Designing a minibinder against a DUF3013 protein

A phenylalanine sits on a strand of our target, the DUF3013 domain-containing protein from Jeotgalibaca, within reach of two helices of a 71-residue minibinder. Every structure and binding outcome here is a computational prediction, and none comes from an experiment.

Target sequence: MQKNIINKIKETLEDMNMPCEWRVEWFKQKHMIEIVVMIPVAMPLDERVSDQYGTVNSHDQFVFEETILLFDSRLAEIKNDNYLLSIPFDKEDGLYGGTIEALCKILRVSVVQAISDLNEFIHDNQTVLFEMKWHNDNYLSTIKTMKDLNRFDYVVYSYPSDITEKVVDENEVE

Starting binder: NVAERYGFEYTPDPERRTKKFKKFLEKALEKYQKNLGLGSEGAKGRIERIKEFIERMNEVEEELERQKAAL

Here is the predicted structure of the unmutated complex.
């Protein structure tokens, strides 16, 4: 059974109990994998209705989405992108499980911070800007620490093939 | 109230909050449109959804202007 990058990402995110909804999308024709986190944001629309007639339950929230991109290194260089992080990979080489685990761990840190920062942005009069941040020094340090402690997973996870994926992955999201 | 007790101040009026949030949505839209141009087909759904919310923010701004004019 082929160990699959997409399945490893999904399993890792499930195991760490992400504090937001997420999805992993595979764009086969473009050789791109997107890891999308979905953070709900309270919209001032509910306040307009509530102020006039009391409490109205919020049923419409904007969902802020942010994305980590894994792309085939043979694509023309992706320049000036606005992804949270974009990682080239050679689909023939795959990725180490430890790399995927570190990536997801630091993504979780970024999500926790973004939830707090969005709350401050909405409610604090002096906060006029929100930006979700990637903590690359922590990401690299996490990888180094895992290796130094002999806890880095050196299992190689492969880019999925049409044949292997159709046999193994029945729970693919979009 | 809670703001006085803890020494911070909530956004004080719906016009400022609406404008602040609309700018946030417009920045996110520019980001998603750029990623679509780079080949991210996943950005299409994000763009459609955020345009809907920008339209709703425009409606909120119009309603706030009508309420001010009626006073």
């Amino acid at each position: 059974m082929q160990k699959n990058i997409i399945n490893k990402i999904k399993e890792t995110l499930e195991d760490m109990n992400m504090p937001c909804e997420w999805r992993v999308e595979w764009f086969k024709q473009k050789h791109m994998i997107e890891i999308v986190v979905m953070i709900p944001v309270a919209m001032p629309l509910d306040e307009r209705v509530s102020d006039q007639y009391g409490t109205v339950n919020s049923h419409d929230q904007f969902v802020f989405e942010e994305t980590i991109l894994l792309f085939d290194s043979r694509l023309a260089e992706i320049k000036n992108d606005n992804y949270l992080l974009s990682i080239p990979f050679d689909k023939e080489d795959g990725l180490y499980g430890g790399t995927i685990e570190a990536l997801c761990k630091i993504l979780r840190v970024s999500v926790v911070q973004a939830i707090s920062d969005l709350n401050e942005f909405i409610h604090d009069n002096q906060t006029v800007l929100f930006e979700m941040k990637w903590h690359n020094d922590n990401y690299l340090s996490t990888i180094k620490t895992m290796k130094d402690l002999n806890r880095f997973d050196y299992v190689v996870y492969s880019y999925p093939s049409d044949i292997t994926e159709k046999v193994v992955d029945e729970n693919e999201v979009e | 109230n809670v703001a006085e007790r803890y020494g911070f101040e909530y956004t004080p009026d719906p016009e400022r909050r609406t404008k602040k949030f609309k700018k946030f949505l417009e920045k996110a839209l520019e980001k998603y449109q750029k990623n679509l141009g780079l080949g991210s087909e996943g950005a299409k759904g994000r763009i459609e959804r955020i345009k809907e919310f920008i339209e709703r923010m425009n409606e909120v701004e119009e309603e706030l202007e009508r309420q001010k004019a009626a006073l």

That phenylalanine is target Phe62. Each round edits the best binder so far, called the parent, so edited residues always belong to the binder.

What happens if we change Phe21 to Asp and Phe24 to Trp, both on helix 2? Phe21 rests against target Val41, Met43, Pro44 and Phe121, and Phe24 against target Phe62, Phe64, Leu118, Phe121 and Phe130.

Prediction: Modelled affinity falls sharply, and no reliable pose emerges. Burying a carboxylate is costly and tryptophan may be too bulky, so either edit could be responsible.

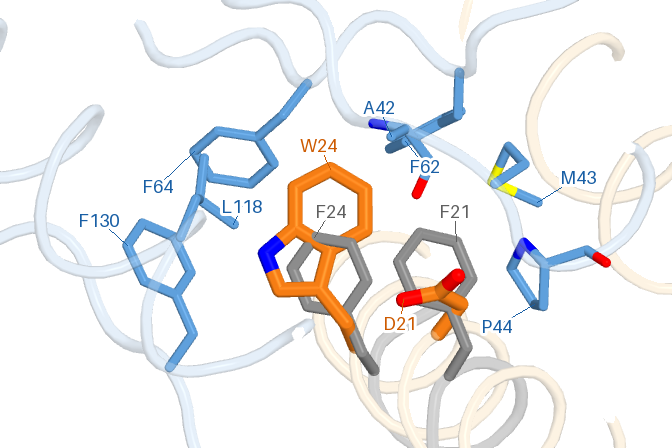
Phe21 to Asp and Phe24 to Trp are overlaid on the parent's pose, with old side chains gray, new ones orange, and target residues including Met43, Pro44 and Phe62 blue. In every panel, a dashed line is a polar contact in that particular model; the description keeps to bonds found in a majority of the models.

Suppose we change Phe21 to Val instead, along with Ile50 to Lys on helix 3, where the isoleucine touches target Phe62. What follows?

Prediction: Computed binding is greatly reduced, with the binder's placement uncertain. Valine may underfill the ring's space, while lysine brings charge to a nonpolar contact.

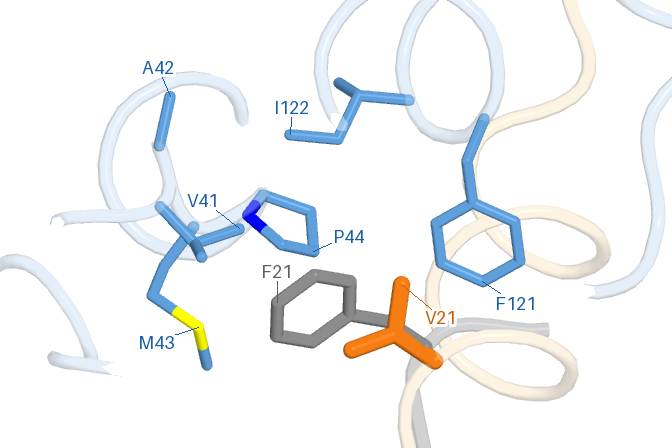
Phe21 to Val is overlaid on the parent's pose beside target Val41, Met43, Pro44 and Phe121.

How about Lys44 to Glu and Phe53 to Ile, on helix 3? Lys44 has no lasting partner, while Phe53 lies against target Met43, Gln61 and Phe62.

Prediction: The pair is predicted to impair binding. The binder docks differently, with Ile53 against target Phe121 and Ile122 and Glu44 still unengaged. The ring may help hold helix 3 in place.

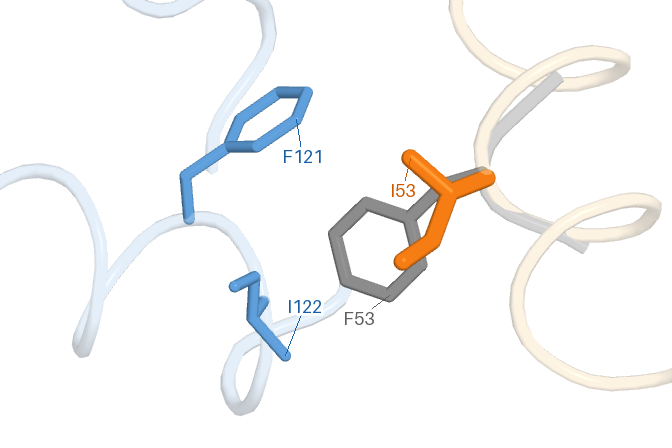
Phe53 to Ile is shown with target Phe121 and Ile122.

What if Ile50 to Lys, beside target Phe62, comes with Glu63 to Phe? Glu63, further along helix 3, touches target Arg48.

Prediction: Modelled affinity falls steeply, leaving no dependable pose. Both rounds containing Lys50 end this way, which suggests that charge is unwelcome there, though neither isolates it.

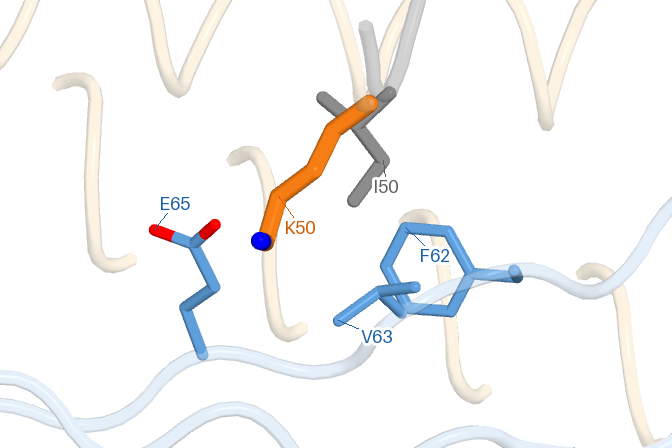
Ile50 to Lys is overlaid on the parent's pose near target Phe62, Val63 and Glu65.

What do Asn35 to Gln and Leu64 to Ile do? Asn35, on helix 2, hydrogen bonds to the backbone of target Asn82 and touches Tyr83. Leu64, on helix 3, makes no consistent contact.

Prediction: Computed binding is greatly improved, and this variant becomes the parent. Gln35 keeps both interactions and also nestles against target Asn82, as binder Lys34 now does. Ile64 remains unengaged. Glutamine's extra methylene may let the amide fit more closely, although the two edits are not tested apart.

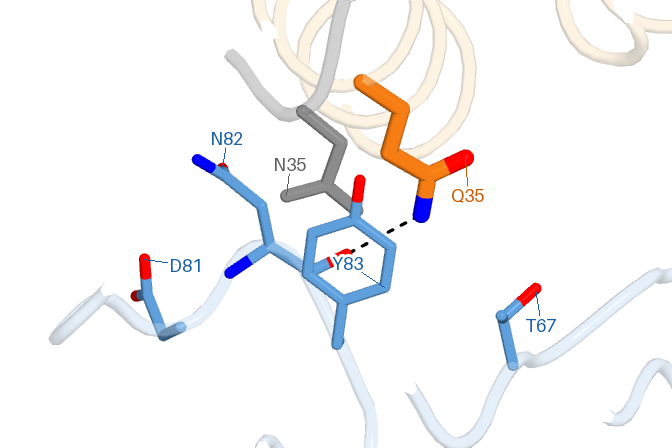
Asn35 to Gln appears with target Asp81, Asn82 and Tyr83.

Where do Tyr10 to Phe and Phe53 to Leu take us? Tyr10 sits in a loop without a regular partner, and Phe53 now meets target Asp60, Gln61 and Phe62.

Prediction: Expected affinity falls a long way. The pose shifts, bringing Leu53 to target Phe121 and Ile122, and Phe10 to target Leu85, Trp134 and Asn136. Leucine lands where isoleucine did, hinting that position 53 needs more than hydrophobicity.

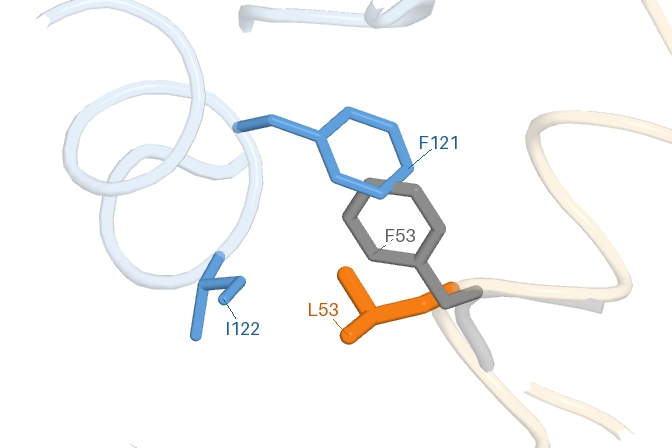
Phe53 to Leu is drawn beside target Phe121 and Ile122.

And Phe53 to Asn, at that same contact, together with Arg46 to Tyr? Arg46, on helix 3, forms salt bridges with target Glu34 and Glu65, close to the like charge of target Arg23.

Prediction: These edits are predicted to impair binding severely. In a different pose, Tyr46 meets target Pro44 and Asn53 meets target Phe121. Losing both charge pairing and a ring probably removes two anchors.

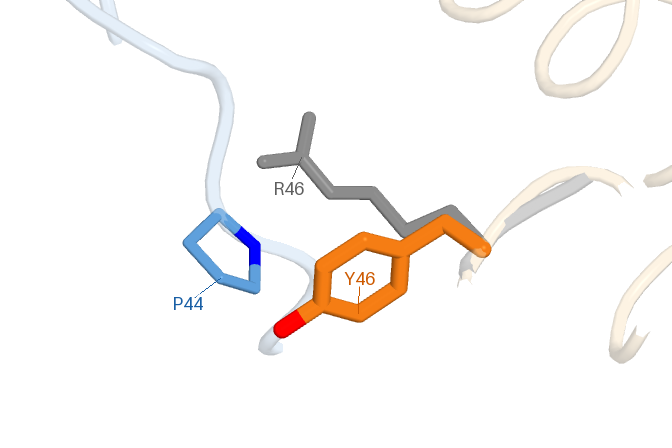
Arg46 to Tyr is shown with target Pro44.

What should we expect from Arg5 to Phe and Thr11 to Ser? Arg5, on helix 1, has no persistent contact, and Thr11, in the following loop, touches target Asn125.

Prediction: Modelled binding is much reduced. The binder sits differently, with Phe5 against target Ile87 and Ser11 free. An exposed ring might favor a competing pose.

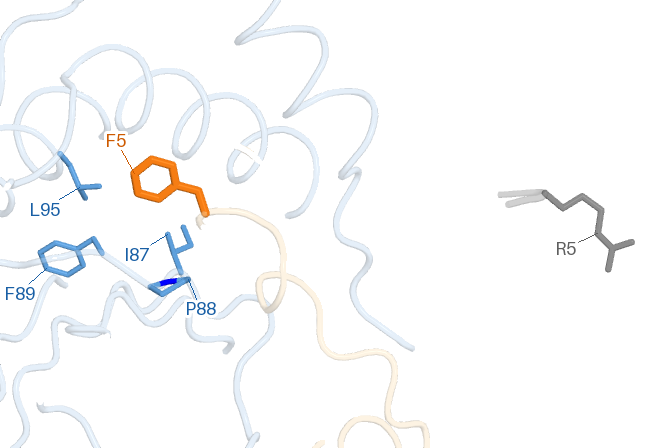
Arg5 to Phe appears near target Ile87, Pro88, Phe89 and Leu95.

How do Pro14 to Leu and Arg16 to Lys fare, early in helix 2? Pro14 has no stable partner, and Arg16 only grazes target Asn125.

Prediction: Computed affinity rises, and both edits are carried forward. The pose shifts, Leu14 meets target Leu45, and binder Asp13 gains a hydrogen bond to target Asn125, while Lys16 is unengaged. The new nonpolar contact may help, as may freeing the backbone from proline.

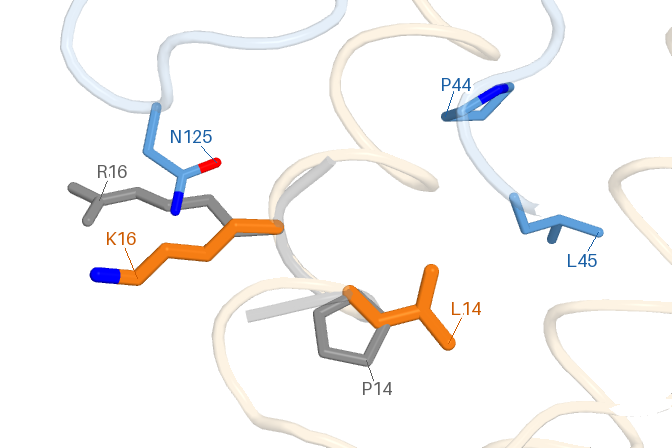
Pro14 to Leu and Arg16 to Lys are drawn with target Pro44, Leu45 and Asn125.

What comes of Phe24 to Leu and Ser40 to Phe? Phe24 occupies the cluster around target Phe62 and Phe121, while Ser40, in the loop between helices 2 and 3, hydrogen bonds to target Glu34 and Tyr83.

Prediction: Expected binding is sharply reduced. The binder adopts another pose, where Leu24 touches only target Phe64 and Phe40 finds no steady partner. Lost packing and lost hydrogen bonds could both contribute.

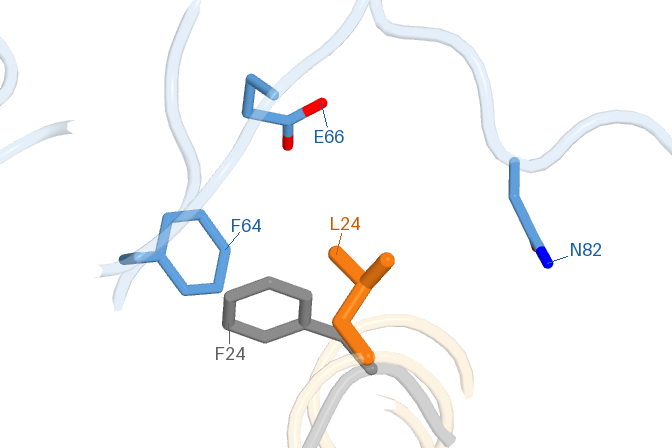
Phe24 to Leu is shown with target Phe64, Glu66 and Asn82.

What about Gly7 to Lys, in the first loop, and Leu38 to Asp, on helix 2? Gly7 brushes target Asp46 and Arg48, and Leu38 lightly touches target Met32, Ile78, Asn82 and Tyr83.

Prediction: Modelled binding is essentially unchanged, so the parent stays. Lys7 grazes target Val49. Asp38 contacts target Ile78 and hydrogen bonds to Tyr83, but binder Ser40 loses its own bond to that tyrosine, so gains and losses may cancel.

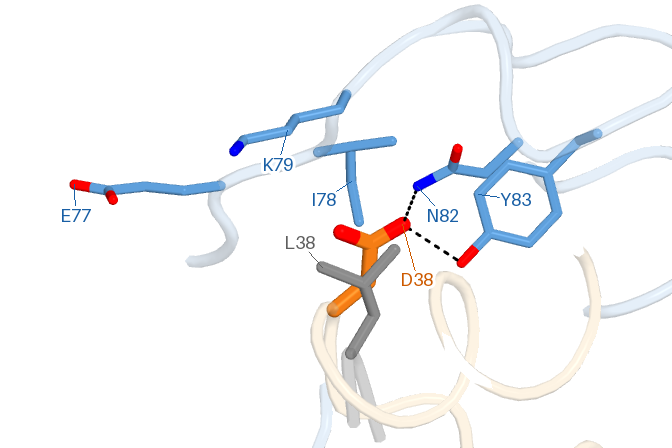
Leu38 to Asp appears beside target Ile78, Asn82 and Tyr83.

How does the binder respond to Ile50 to Ala and Arg56 to Ile, on helix 3? Ile50 leans on target Phe62, and Arg56 forms a salt bridge with target Asp60.

Prediction: The pair is predicted to improve binding and joins the parent. Ala50 still touches target Phe62, which binder Arg49 now reaches too, while Ile56 merely skims target Met43. A smaller residue at 50 may let the helix settle around the ring, but the credit cannot be divided.

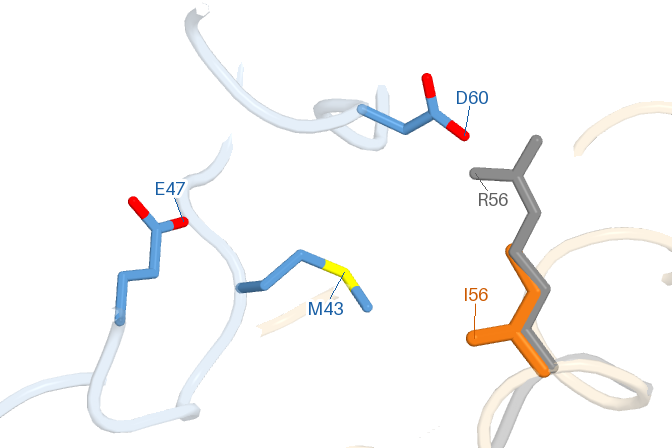
Arg56 to Ile is drawn with target Met43, Glu47 and Asp60.

What follows from Ala3 to Thr, on helix 1, and Arg49 to His, on helix 3? Ala3 scarcely reaches target Arg48, and Arg49 lies against target Phe62.

Prediction: Computed affinity is about the same, and neither edit is kept. Thr3 is unengaged. His49 retains target Phe62 and hydrogen bonds to the backbone of Val63, perhaps offset by the lost salt bridge between binder Arg17 and target Asp46.

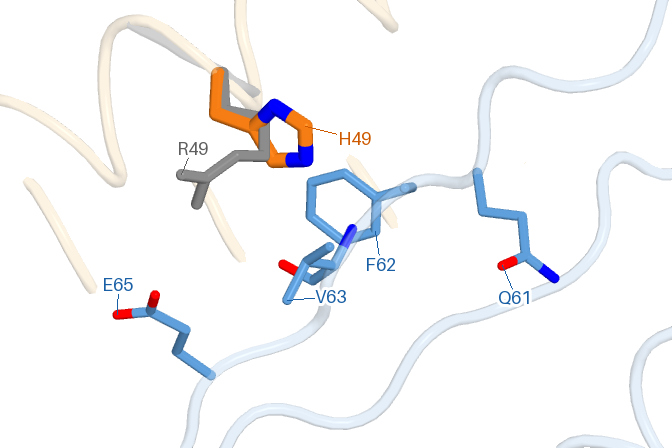
Arg49 to His is shown near target Gln61, Phe62 and Val63.

Now consider Lys20 to Arg and Leu25 to Asn, on helix 2. Lys20 hydrogen bonds to the backbone of target Phe121, Asp124 and Thr127, and Leu25 rests on target Phe62. Which way does this round go?

Prediction: Modelled affinity falls heavily. Arg20 preserves those hydrogen bonds, whereas Asn25 hardly reaches target Phe62. The lost nonpolar contact seems the likelier cause, though arginine is not cleared.

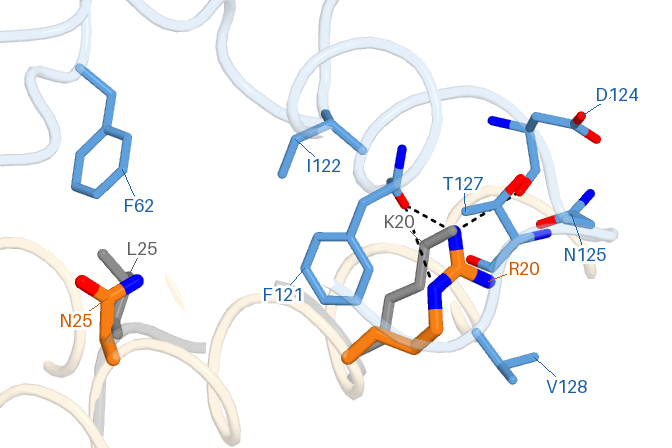
Lys20 to Arg and Leu25 to Asn appear with target Phe62, Phe121, Asp124 and Thr127.

What is the effect of Asp13 to Thr and Phe24 to Tyr, on the same helix? Asp13 hydrogen bonds to target Asn125, and Phe24 sits in its largely aromatic cluster.

Prediction: Expected binding is reduced. Thr13 only brushes target Asn125, and Tyr24 keeps target Phe62, Phe121 and Phe130 but loses Phe64 and Leu118. A hydroxyl may suit this pocket poorly, and the missing hydrogen bond may add to the cost.

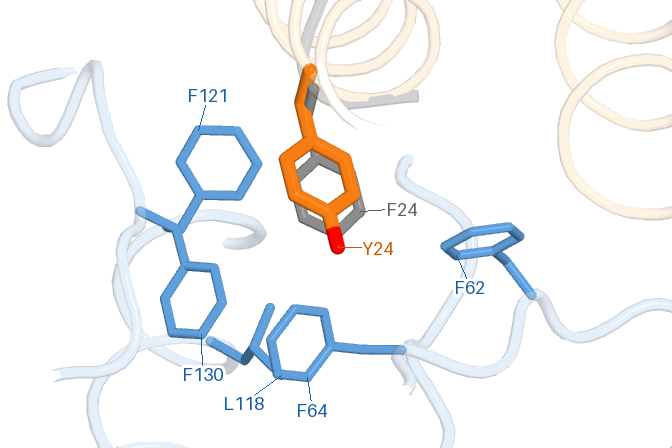
Phe24 to Tyr is drawn among target Phe62, Phe64, Leu118, Phe121 and Phe130.

What happens with Arg46 to Thr and Met57 to Arg, on helix 3? Arg46 now pairs with target Glu25, Glu34 and Glu65, and Met57 touches target Met43.

Prediction: Computed binding is greatly reduced, and no trustworthy pose is found. Threonine cannot form those salt bridges, and arginine probably suits the methionine contact poorly.

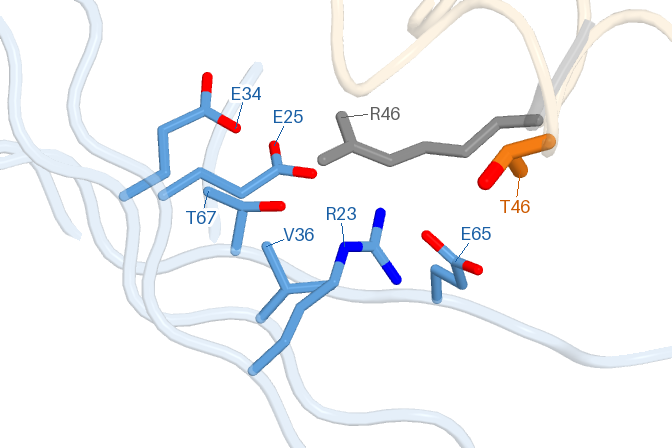
Arg46 to Thr is overlaid on the parent's pose near target Arg23, Glu25, Glu34 and Glu65.

The best design therefore carries Pro14 to Leu, Arg16 to Lys, Asn35 to Gln, Ile50 to Ala, Arg56 to Ile and Leu64 to Ile. Its predicted binding is greatly improved over the start, and its interface is modelled with confidence.

Final binder: NVAERYGFEYTPDLEKRTKKFKKFLEKALEKYQKQLGLGSEGAKGRIERAKEFIEIMNEVEEEIERQKAAL

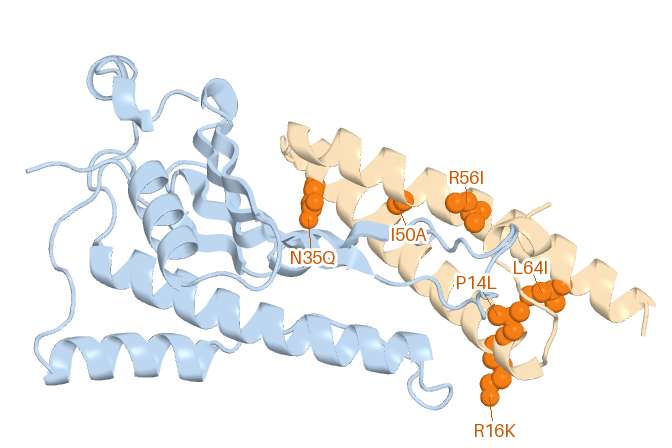
The whole final complex shows the target in pale blue and the binder in pale orange, with side chains that differ from the start as orange spheres.

So what does this target want? The predictions favor a nonpolar core, with binder Phe21 by target Met43 and Pro44, Phe24 in the aromatic cluster, and Leu25, a small Ala50 and Phe53 around target Phe62. At the edges they favor binder Leu14 against target Leu45, Met57 against target Met43, and Gln35 beside target Asn82 and Tyr83. Polar support comes from binder Arg46 facing the target's glutamates, Ser40 bonding to target Glu34 and Tyr83, and Lys20 donating hydrogen bonds to the target backbone.

Because the edits come in pairs, these preferences remain inferences. The predictions argue against replacing the three core phenylalanines, putting charged or polar groups at 21, 25, 50 or 57, removing the charge at 46, or adding rings at 5 or 40.